# Nanobody design against BamE

The target is the bacterial outer membrane protein assembly factor BamE.

Target sequence: MRFTTLCLALSAFVLLACGPPSKHDILSKAETITTKSELEAELGSPSERSKLGPIETWTYQAKDGEVTFLITGDVVRLQATD

Starting nanobody, numbered sequentially along the chain: EVQLLESGGGLVQPGGSLRLSCAASGFTDRFTLMSWVRQAPGKGPEWVSGILFINGDTYYAASVKGRFTISRDNSKNTLYLQMNSLRAEDTAVYYCARESIRSLDLDSLPRGQGTLVTVSS

A model of the two together, with the target as the first chain:
Amino acid sequence: MRFTTLCLALSAFVLLACGPPSKHDILSKAETITTKSELEAELGSPSERSKLGPIETWTYQAKDGEVTFLITGDVVRLQATD
Amino acid sequence: EVQLLESGGGLVQPGGSLRLSCAASGFTDRFTLMSWVRQAPGKGPEWVSGILFINGDTYYAASVKGRFTISRDNSKNTLYLQMNSLRAEDTAVYYCARESIRSLDLDSLPRGQGTLVTVSS
């Protein structure tokens, strides 16, 4: 009987696959973050990065939209949501 | 539709000053960065300065920081670029542009016809 092994793997995968966070969850986690390194450590890699002169933006996908962080000099300056 | 109209360019000696204006109309939102972009003959576009619509924060390319000042007048929907201590390398057509901080892409932005700045002795 090998189907129990498959069911356990599916169960573990389902328990680990909780879906993307909400915009509120992302903003709450970022509330005390001030640096790019802290942001990546807490939220992981962003879905998109853009750069224009001294401005860098990191966009995170959420289940209810997107959160974009504006970064200059490796400091998180503000966040904007859709 | 966004409409952008630049003015204020001209011929100026090195060390001189000019003030550029951009009359802007159309939709803006919290993600909007209003920018000045320049293009010298035979070169690609170079981002110069930006002002963030949501809070008014200003940003500058290293090549102009300390010499140029971006500002806006929300009552007139007008963007300004005060250019001081001008150098020959500042010679370019200057455009204003509307960007989104969610996707900063210099080459695909709609922009006006521009205003020519020539810095020459």
């Amino acid at each position: 009987m090998r189907f129990t092994t498959l069911c356990l793997a599916l169960s573990a995968f389902v328990l680990l696959a909780c879906g993307p966070p909400s915009k509120h969850d992302i903003l709450s986690k970022a509330e005390t973050i001030t640096t790019k390194s802290e942001l990546e450590a807490e939220l992981g890699s962003p879905s998109e990065r853009s750069k224009l002169g001294p401005i860098e933006t990191w966009t995170y996908q959420a289940k209810d939209g997107e959160v974009t962080f504006l970064i200059t000099g490796d400091v998180v300056r503000l966040q904007a949501t859709d | 539709e966004v409409q952008l109209l630049e003015s204020g360019g001209g011929l100026v000696q090195p060390g001189g000053s000019l003030r550029l204006s951009c009359a802007a109309s159309g939709f803006t939102d919290r993600f909007t960065l209003m920018s000045w972009v320049r293009q010298a003959p035979g070169k690609g576009p170079e981002w110069v300065s930006g002002i963030l619509f949501i809070n008014g924060d200003t940003y500058y390319a290293a090549s102009v920081k300390g010499r140029f000042t971006i500002s806006r007048d929300n009552s007139k929907n007008t963007l300004y670029l005060q250019m001081n201590s001008l150098r020959a390398e500042d010679t370019a057509v200057y455009y204003c542009a509307r960007e989104s901080i969610r996707s900063l892409d210099l080459d695909s932005l709609p922009r006006g016809q521009g205003t020519l700045v020539t810095v020459s002795s």

All structures and effects here come from comparing computed models of the interface, and none is measured.

1. L104Q, in the nanobody's CDR3, is predicted to diminish binding. Leu104 lies against the target's strand residues Ser50, Leu52, Ile55 and Thr57, whereas the glutamine mutant cannot be placed reliably on the target. A polar amide probably makes a poor substitute for leucine on this partly hydrophobic patch.

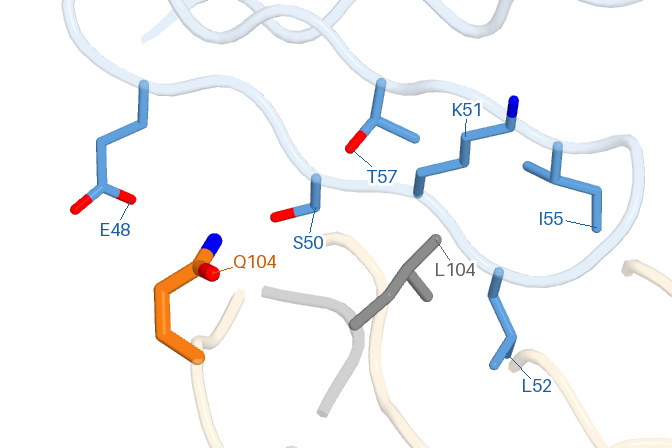
L104Q overlaid on the earlier pose, with the old side chain in gray, the new one in orange and target residues, including Ser50, Leu52, Ile55 and Thr57, in blue. Here and below, any dashes link polar atoms that lie close in one sampled model; the text counts only contacts that most of the models share.

2. R30Q+F31Y+L104H ranks worse than the starting design. Before the changes, Arg30 in CDR1 grazes target Thr81, neighboring Phe31 rests on target Ala80, and Leu104 covers the patch around target Leu52. The mutant has no dependable binding position, so its contacts are unknown and no single change can be blamed.

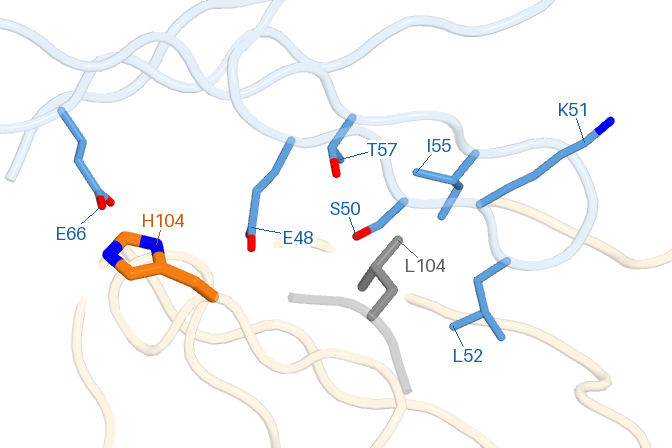
L104H overlaid on the earlier pose, near target Ser50, Leu52, Ile55 and Thr57.

3. F31N+E99V+L104V scores about level with the starting design and is not kept. Asn31 retains the contact with target Ala80 and adds a hydrogen bond to the backbone of target Thr81. In CDR3, Val99 only brushes target Leu52, as the glutamate does, while the shorter Val104 keeps target Leu52 but loses Ser50, Ile55 and Thr57. Gains and losses may be cancelling.

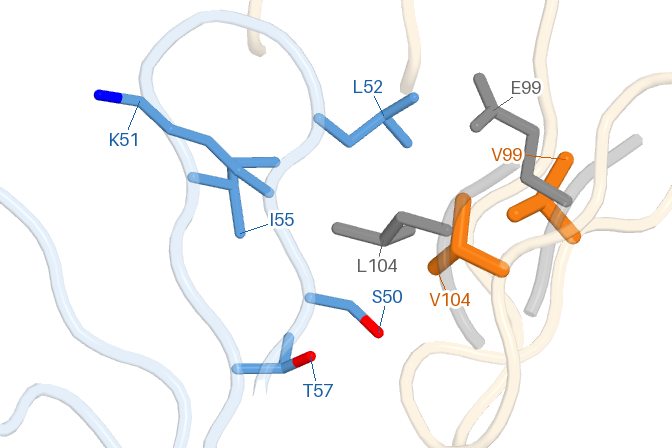
L104V and E99V beside target Ser50, Leu52, Ile55 and Thr57.

4. L104V alone is predicted to be harmful. With valine in place of the leucine that spans target Ser50, Leu52, Ile55 and Thr57, the nanobody's placement becomes uncertain. Hydrophobicity is apparently not enough here without leucine's reach. The result also suggests that F31N, E99V or both compensate for this change in mutant 3.

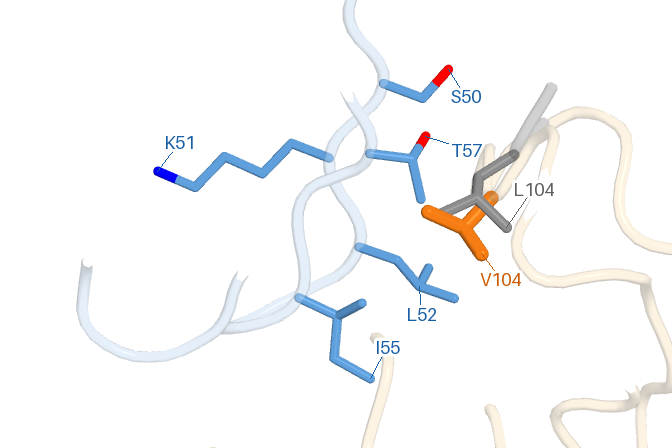
L104V with target Ser50, Lys51, Leu52, Ile55 and Thr57.

5. L33V+N55L+Y59F has a neutral predicted effect, and the starting design stays. In CDR1, Val33 gives up most of leucine's contact with target Ile55. In CDR2, Leu55 settles against target Leu78, which the asparagine hardly reaches, and Phe59 adds target Pro54 to the Ile55 and Thr72 that tyrosine meets. Elsewhere, binder Arg102 gains a hydrogen bond to the backbone of target Thr81, and binder Leu109 meets target Leu52. The added contacts bring no net advantage.

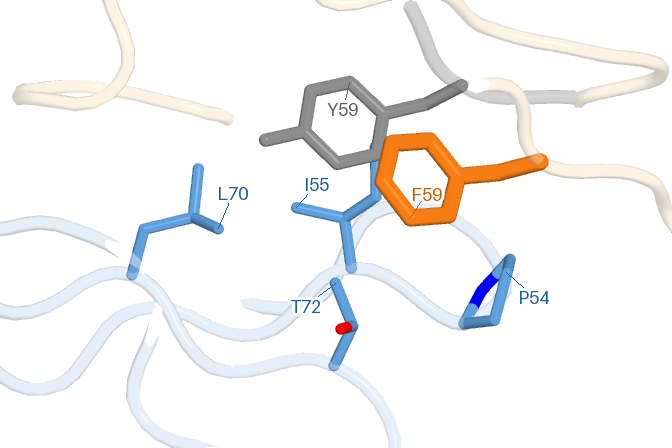
Y59F among target Pro54, Ile55, Leu70 and Thr72.

6. F31H+R102Y+S103V ranks alongside the starting design and is set aside. His31 sits on target Ala80 as phenylalanine does. In CDR3, Arg102 only skims target Thr59, Thr68 and Asp82, whereas Tyr102 lies against Thr68, Ala80 and Thr81 and hydrogen-bonds to the Thr81 backbone. Val103 loses serine's faint contact with target Ser50. A ring seems to fit at position 102, though the combination gains nothing overall.

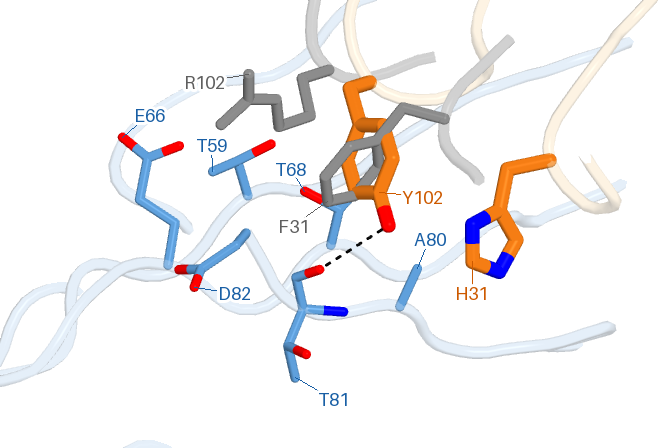
R102Y and F31H near target Thr68, Ala80, Thr81 and Asp82.

7. F31Y is predicted to boost binding. Tyr31 keeps phenylalanine's contact with target Ala80 and also reaches target Leu78. The slightly longer aromatic side chain plausibly covers more of this nonpolar strand surface, and no hydrogen bond from its hydroxyl is evident. This mutant becomes the best design so far, and F31Y is carried forward.

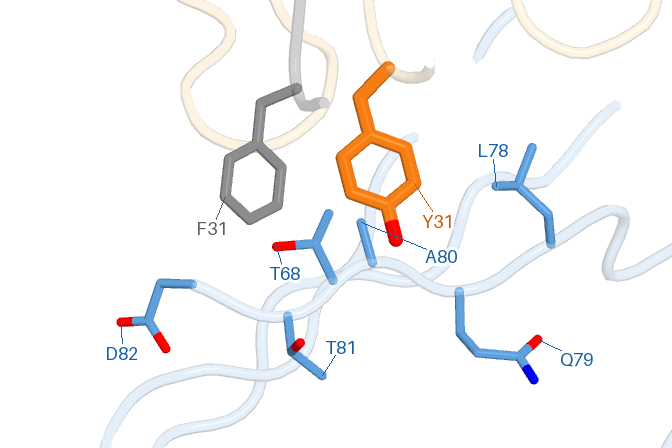
F31Y beside target Leu78, Gln79, Ala80 and Thr81.

8. Y59F+I101V+L104K scores below the best design so far. Phe59 loses target Pro54, and Val101 in CDR3 keeps target Leu70 but loses Leu78. Lys104 leaves target Leu52 for salt bridges with Glu48 and Glu66 and a backbone hydrogen bond to Ser50. Binder Leu52 and Ile54 pick up target Leu70 and Leu78, respectively. Surface salt bridges may not repay the lost hydrophobic contacts, but the three changes cannot be separated.

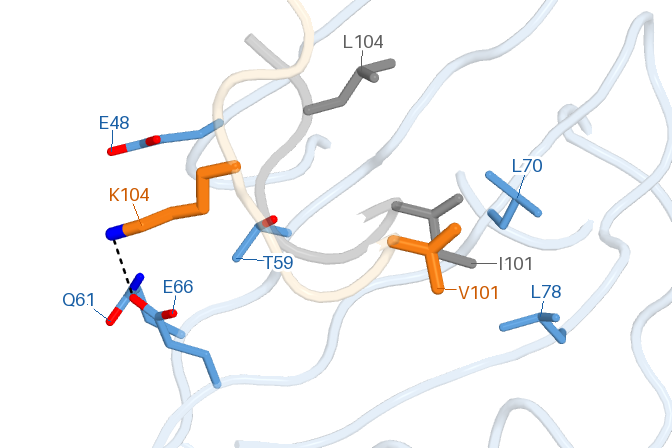
L104K and I101V near target Glu48, Glu66, Leu70 and Leu78, with the old binder overlaid on the new pose.

9. L106I, in CDR3, is predicted to be harmless but no better, and is not adopted. Leu106 rests against target Leu52, while its isomer isoleucine makes only glancing contact there. Loosening this contact appears to cost little.

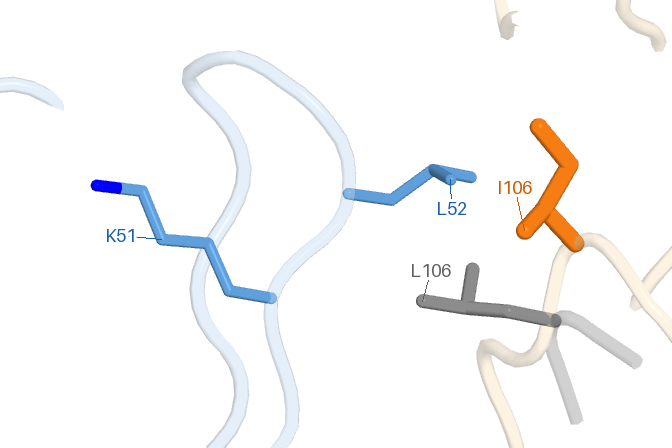
L106I next to target Lys51 and Leu52.

10. The predicted effect of I101F is negative. Ile101 meets target Leu70 and Leu78, and the phenyl ring keeps both while adding Thr57, Thr68 and Ala80. These contacts do not explain the decline. One possibility is that a bulky, rigid ring disturbs how the rest of CDR3 sits.

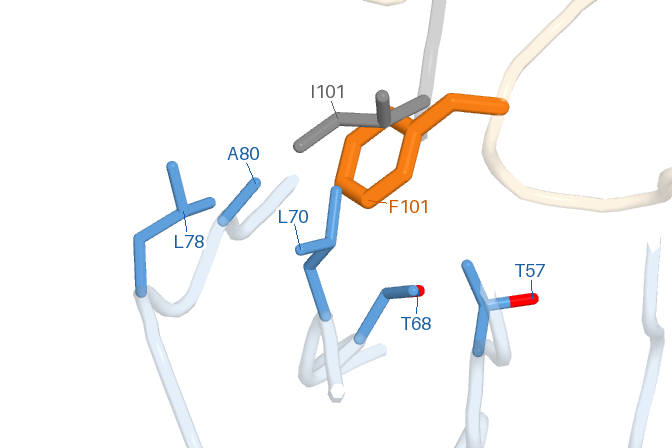
I101F among target Thr57, Thr68, Leu70, Leu78 and Ala80.

11. I101W+R102S+L104V ranks far worse than the best design so far. In that design, Ile101 contacts target Leu70 and Leu78, Arg102 target Ala80, and Leu104 target Leu52. The mutant yields no trustworthy arrangement of the complex. L104V is already unfavorable alone, and tryptophan may repeat the trouble with phenylalanine at 101, but each change's share is unknown.

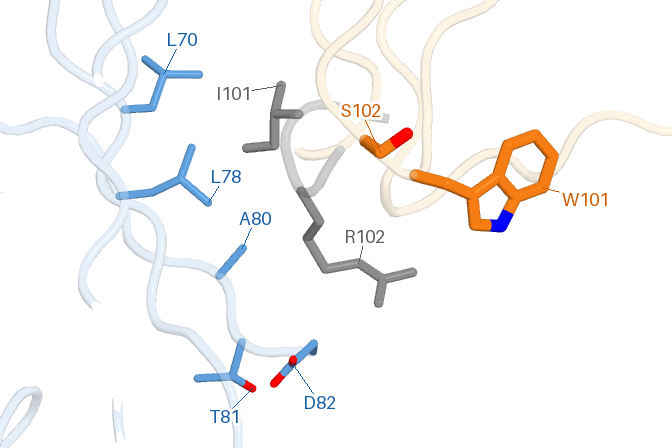
I101W and R102S overlaid on the earlier pose, near target Leu70, Leu78 and Ala80.

12. Y59W leaves predicted binding about the same, so tyrosine stays. Trp59 keeps target Pro54, Ile55 and Thr72 and extends to Leu70, while binder Ile54 gains target Leu78. This CDR2 position seems to have room for a larger ring without profiting from it.

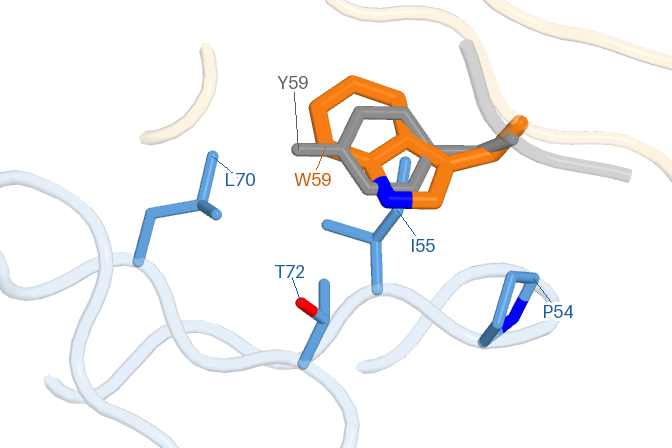
Y59W with target Pro54, Ile55, Leu70 and Thr72.

13. L33Y is predicted to diminish binding. Both leucine and tyrosine lie against target Ile55, and binder Ile54 gains target Leu78, so the contacts offer no clear cause. The larger, more polar side chain may be harder to accommodate beside the target's isoleucine.

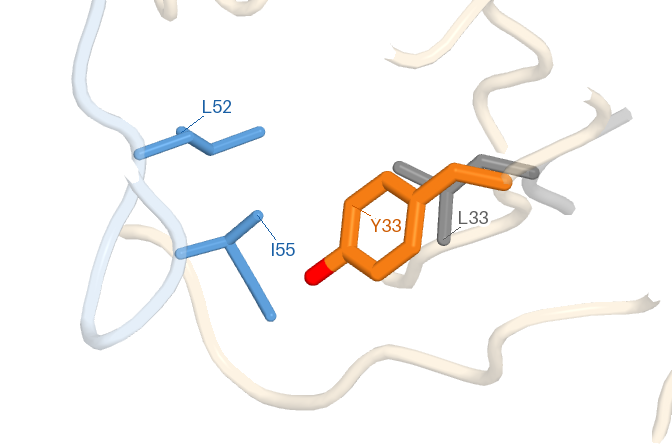
L33Y beside target Leu52 and Ile55.

14. E99V scores far above the best design so far and is carried forward with F31Y. Glu99 has no stable contact with the target, and Val99 only grazes target Leu52. Elsewhere, binder Leu52 gains target Leu70 and binder Leu104 gains target Lys51. With so little direct contact, the benefit probably comes from removing a charge next to a hydrophobic surface, or from a better-seated CDR3. Either would fit with this change offsetting L104V in mutant 3.

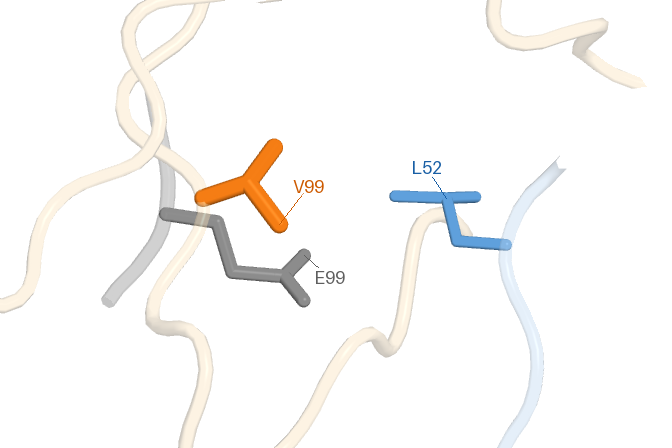
E99V near target Leu52.

15. I101V ranks about equal to the best design so far and is not kept. Ile101 now touches target Leu70 and Ala80, while valine, one carbon smaller, holds only Leu70. Taken with mutant 10, this suggests that the position tolerates a smaller branched side chain more readily than an aromatic one.

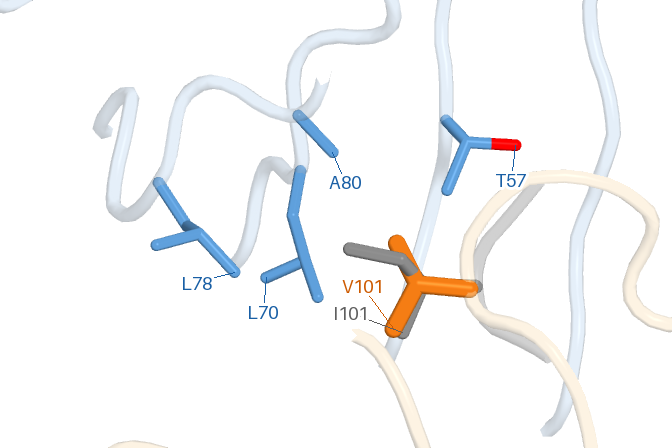
I101V with target Thr57, Leu70, Leu78 and Ala80.

16. The predicted effect of R102H is neutral, and the best design so far stands. Arginine makes only marginal contact with target Thr68, Thr81 and Asp82. The compact histidine ring nestles against these and Ala80, and hydrogen-bonds to Thr68. It looks suited to this mostly polar site, yet the closer fit alone does not lift the ranking.

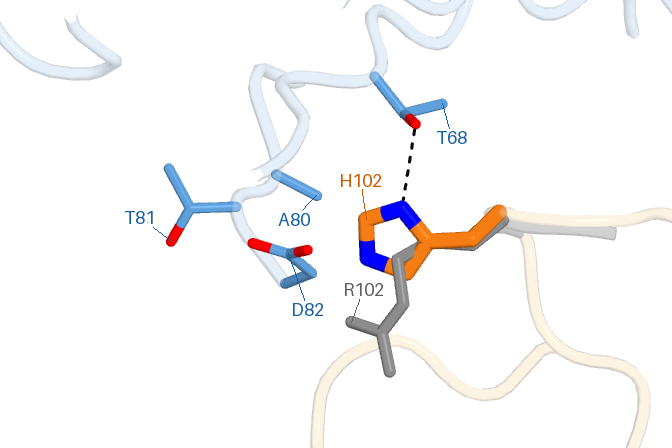
R102H among target Thr68, Ala80, Thr81 and Asp82.

17. I54V+R102H+L109A is predicted to be helpful, and all three changes are carried forward. His102 again replaces arginine's loose contacts with a hydrogen bond to target Thr68 and a close fit against Thr68, Ala80, Thr81 and Asp82. Position 54 in CDR2 only brushes target Leu78 before and after, and position 109 in CDR3 has no lasting target contact in either form. Binder Tyr31 regains target Leu78. Since R102H alone is neutral, the gain seems to need at least one of the two smaller side chains, perhaps through an effect on loop shape.

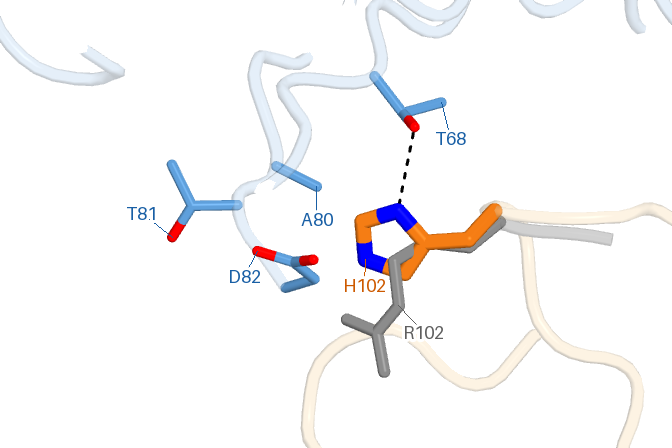
R102H beside target Thr68, Ala80, Thr81 and Asp82.

18. L104H scores far below the best design so far. Leu104 covers target Ser50, Lys51, Leu52 and Thr57, whereas histidine lies against target Glu48 and hydrogen-bonds to Glu66. Other contacts shift too: binder Tyr59 loses target Pro54, and His102 loses its packing against target Thr68. Binder Val99 closes on target Leu52, and new hydrogen bonds involving backbone link His102 to target Thr81 and Leu106 to target Ser50. As with lysine in mutant 8, new polar contacts appear unable to replace leucine's fit.

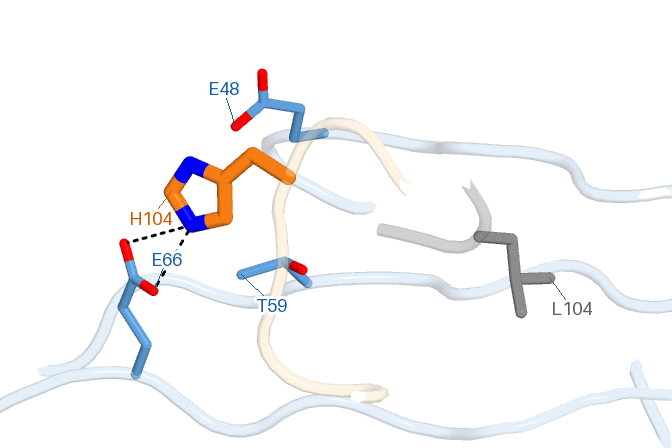
L104H near target Glu48, Thr59 and Glu66, with the old binder overlaid on the new pose.

19. L106I, now on the newer background, makes little predicted difference and is not adopted. Leucine and isoleucine both sit against target Leu52, so either aliphatic shape seems to serve.

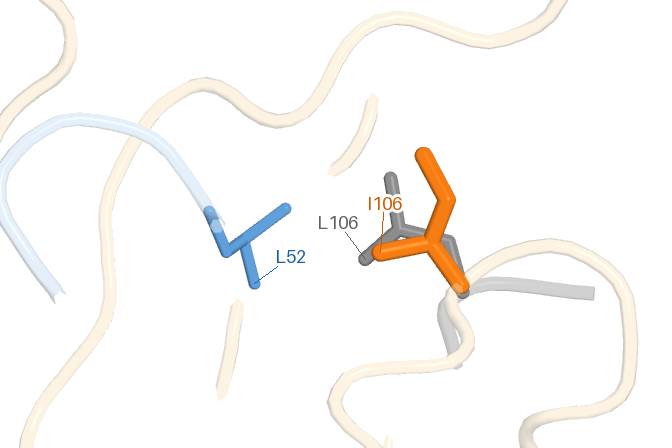
L106I next to target Leu52.

The best design overall is mutant 17, which carries F31Y+I54V+E99V+R102H+L109A. It ranks far better than the starting design, and its interface is modelled with confidence.

Final sequence: EVQLLESGGGLVQPGGSLRLSCAASGFTDRYTLMSWVRQAPGKGPEWVSGILFVNGDTYYAASVKGRFTISRDNSKNTLYLQMNSLRAEDTAVYYCARVSIHSLDLDSAPRGQGTLVTVSS

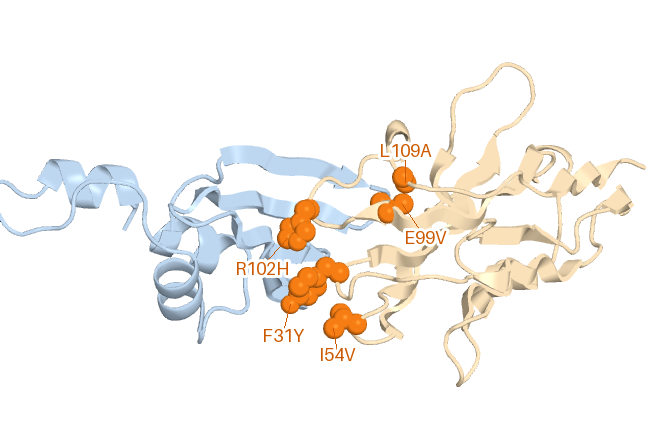
The final complex, with the target in pale blue, the binder in pale orange and the side chains that differ from the start as orange spheres.

The predictions favor a binder that covers BamE's hydrophobic strand surface with side chains of matching size. Around target Leu52 and Ile55, that means binder Leu104, Leu33, leucine or isoleucine at 106, and an aromatic ring at 59. Framework Trp47, never varied, lies across target Leu52, Gly53 and Pro54. Toward target Leu70, Leu78 and Ala80, the models prefer tyrosine to phenylalanine at binder position 31 and accept isoleucine or valine at 101. Binder His102 fits the polar site at target Thr68, Thr81 and Asp82, though its predicted benefit appears only together with Val54 and Ala109. At binder position 99, valine is strongly favored over glutamate.

The predictions argue against shorter, polar or charged replacements for Leu104, large rings at 101 and tyrosine at 33. They also caution against choosing a change for its added contacts alone, since extra packing, hydrogen bonds and salt bridges often accompany an equal or worse ranking.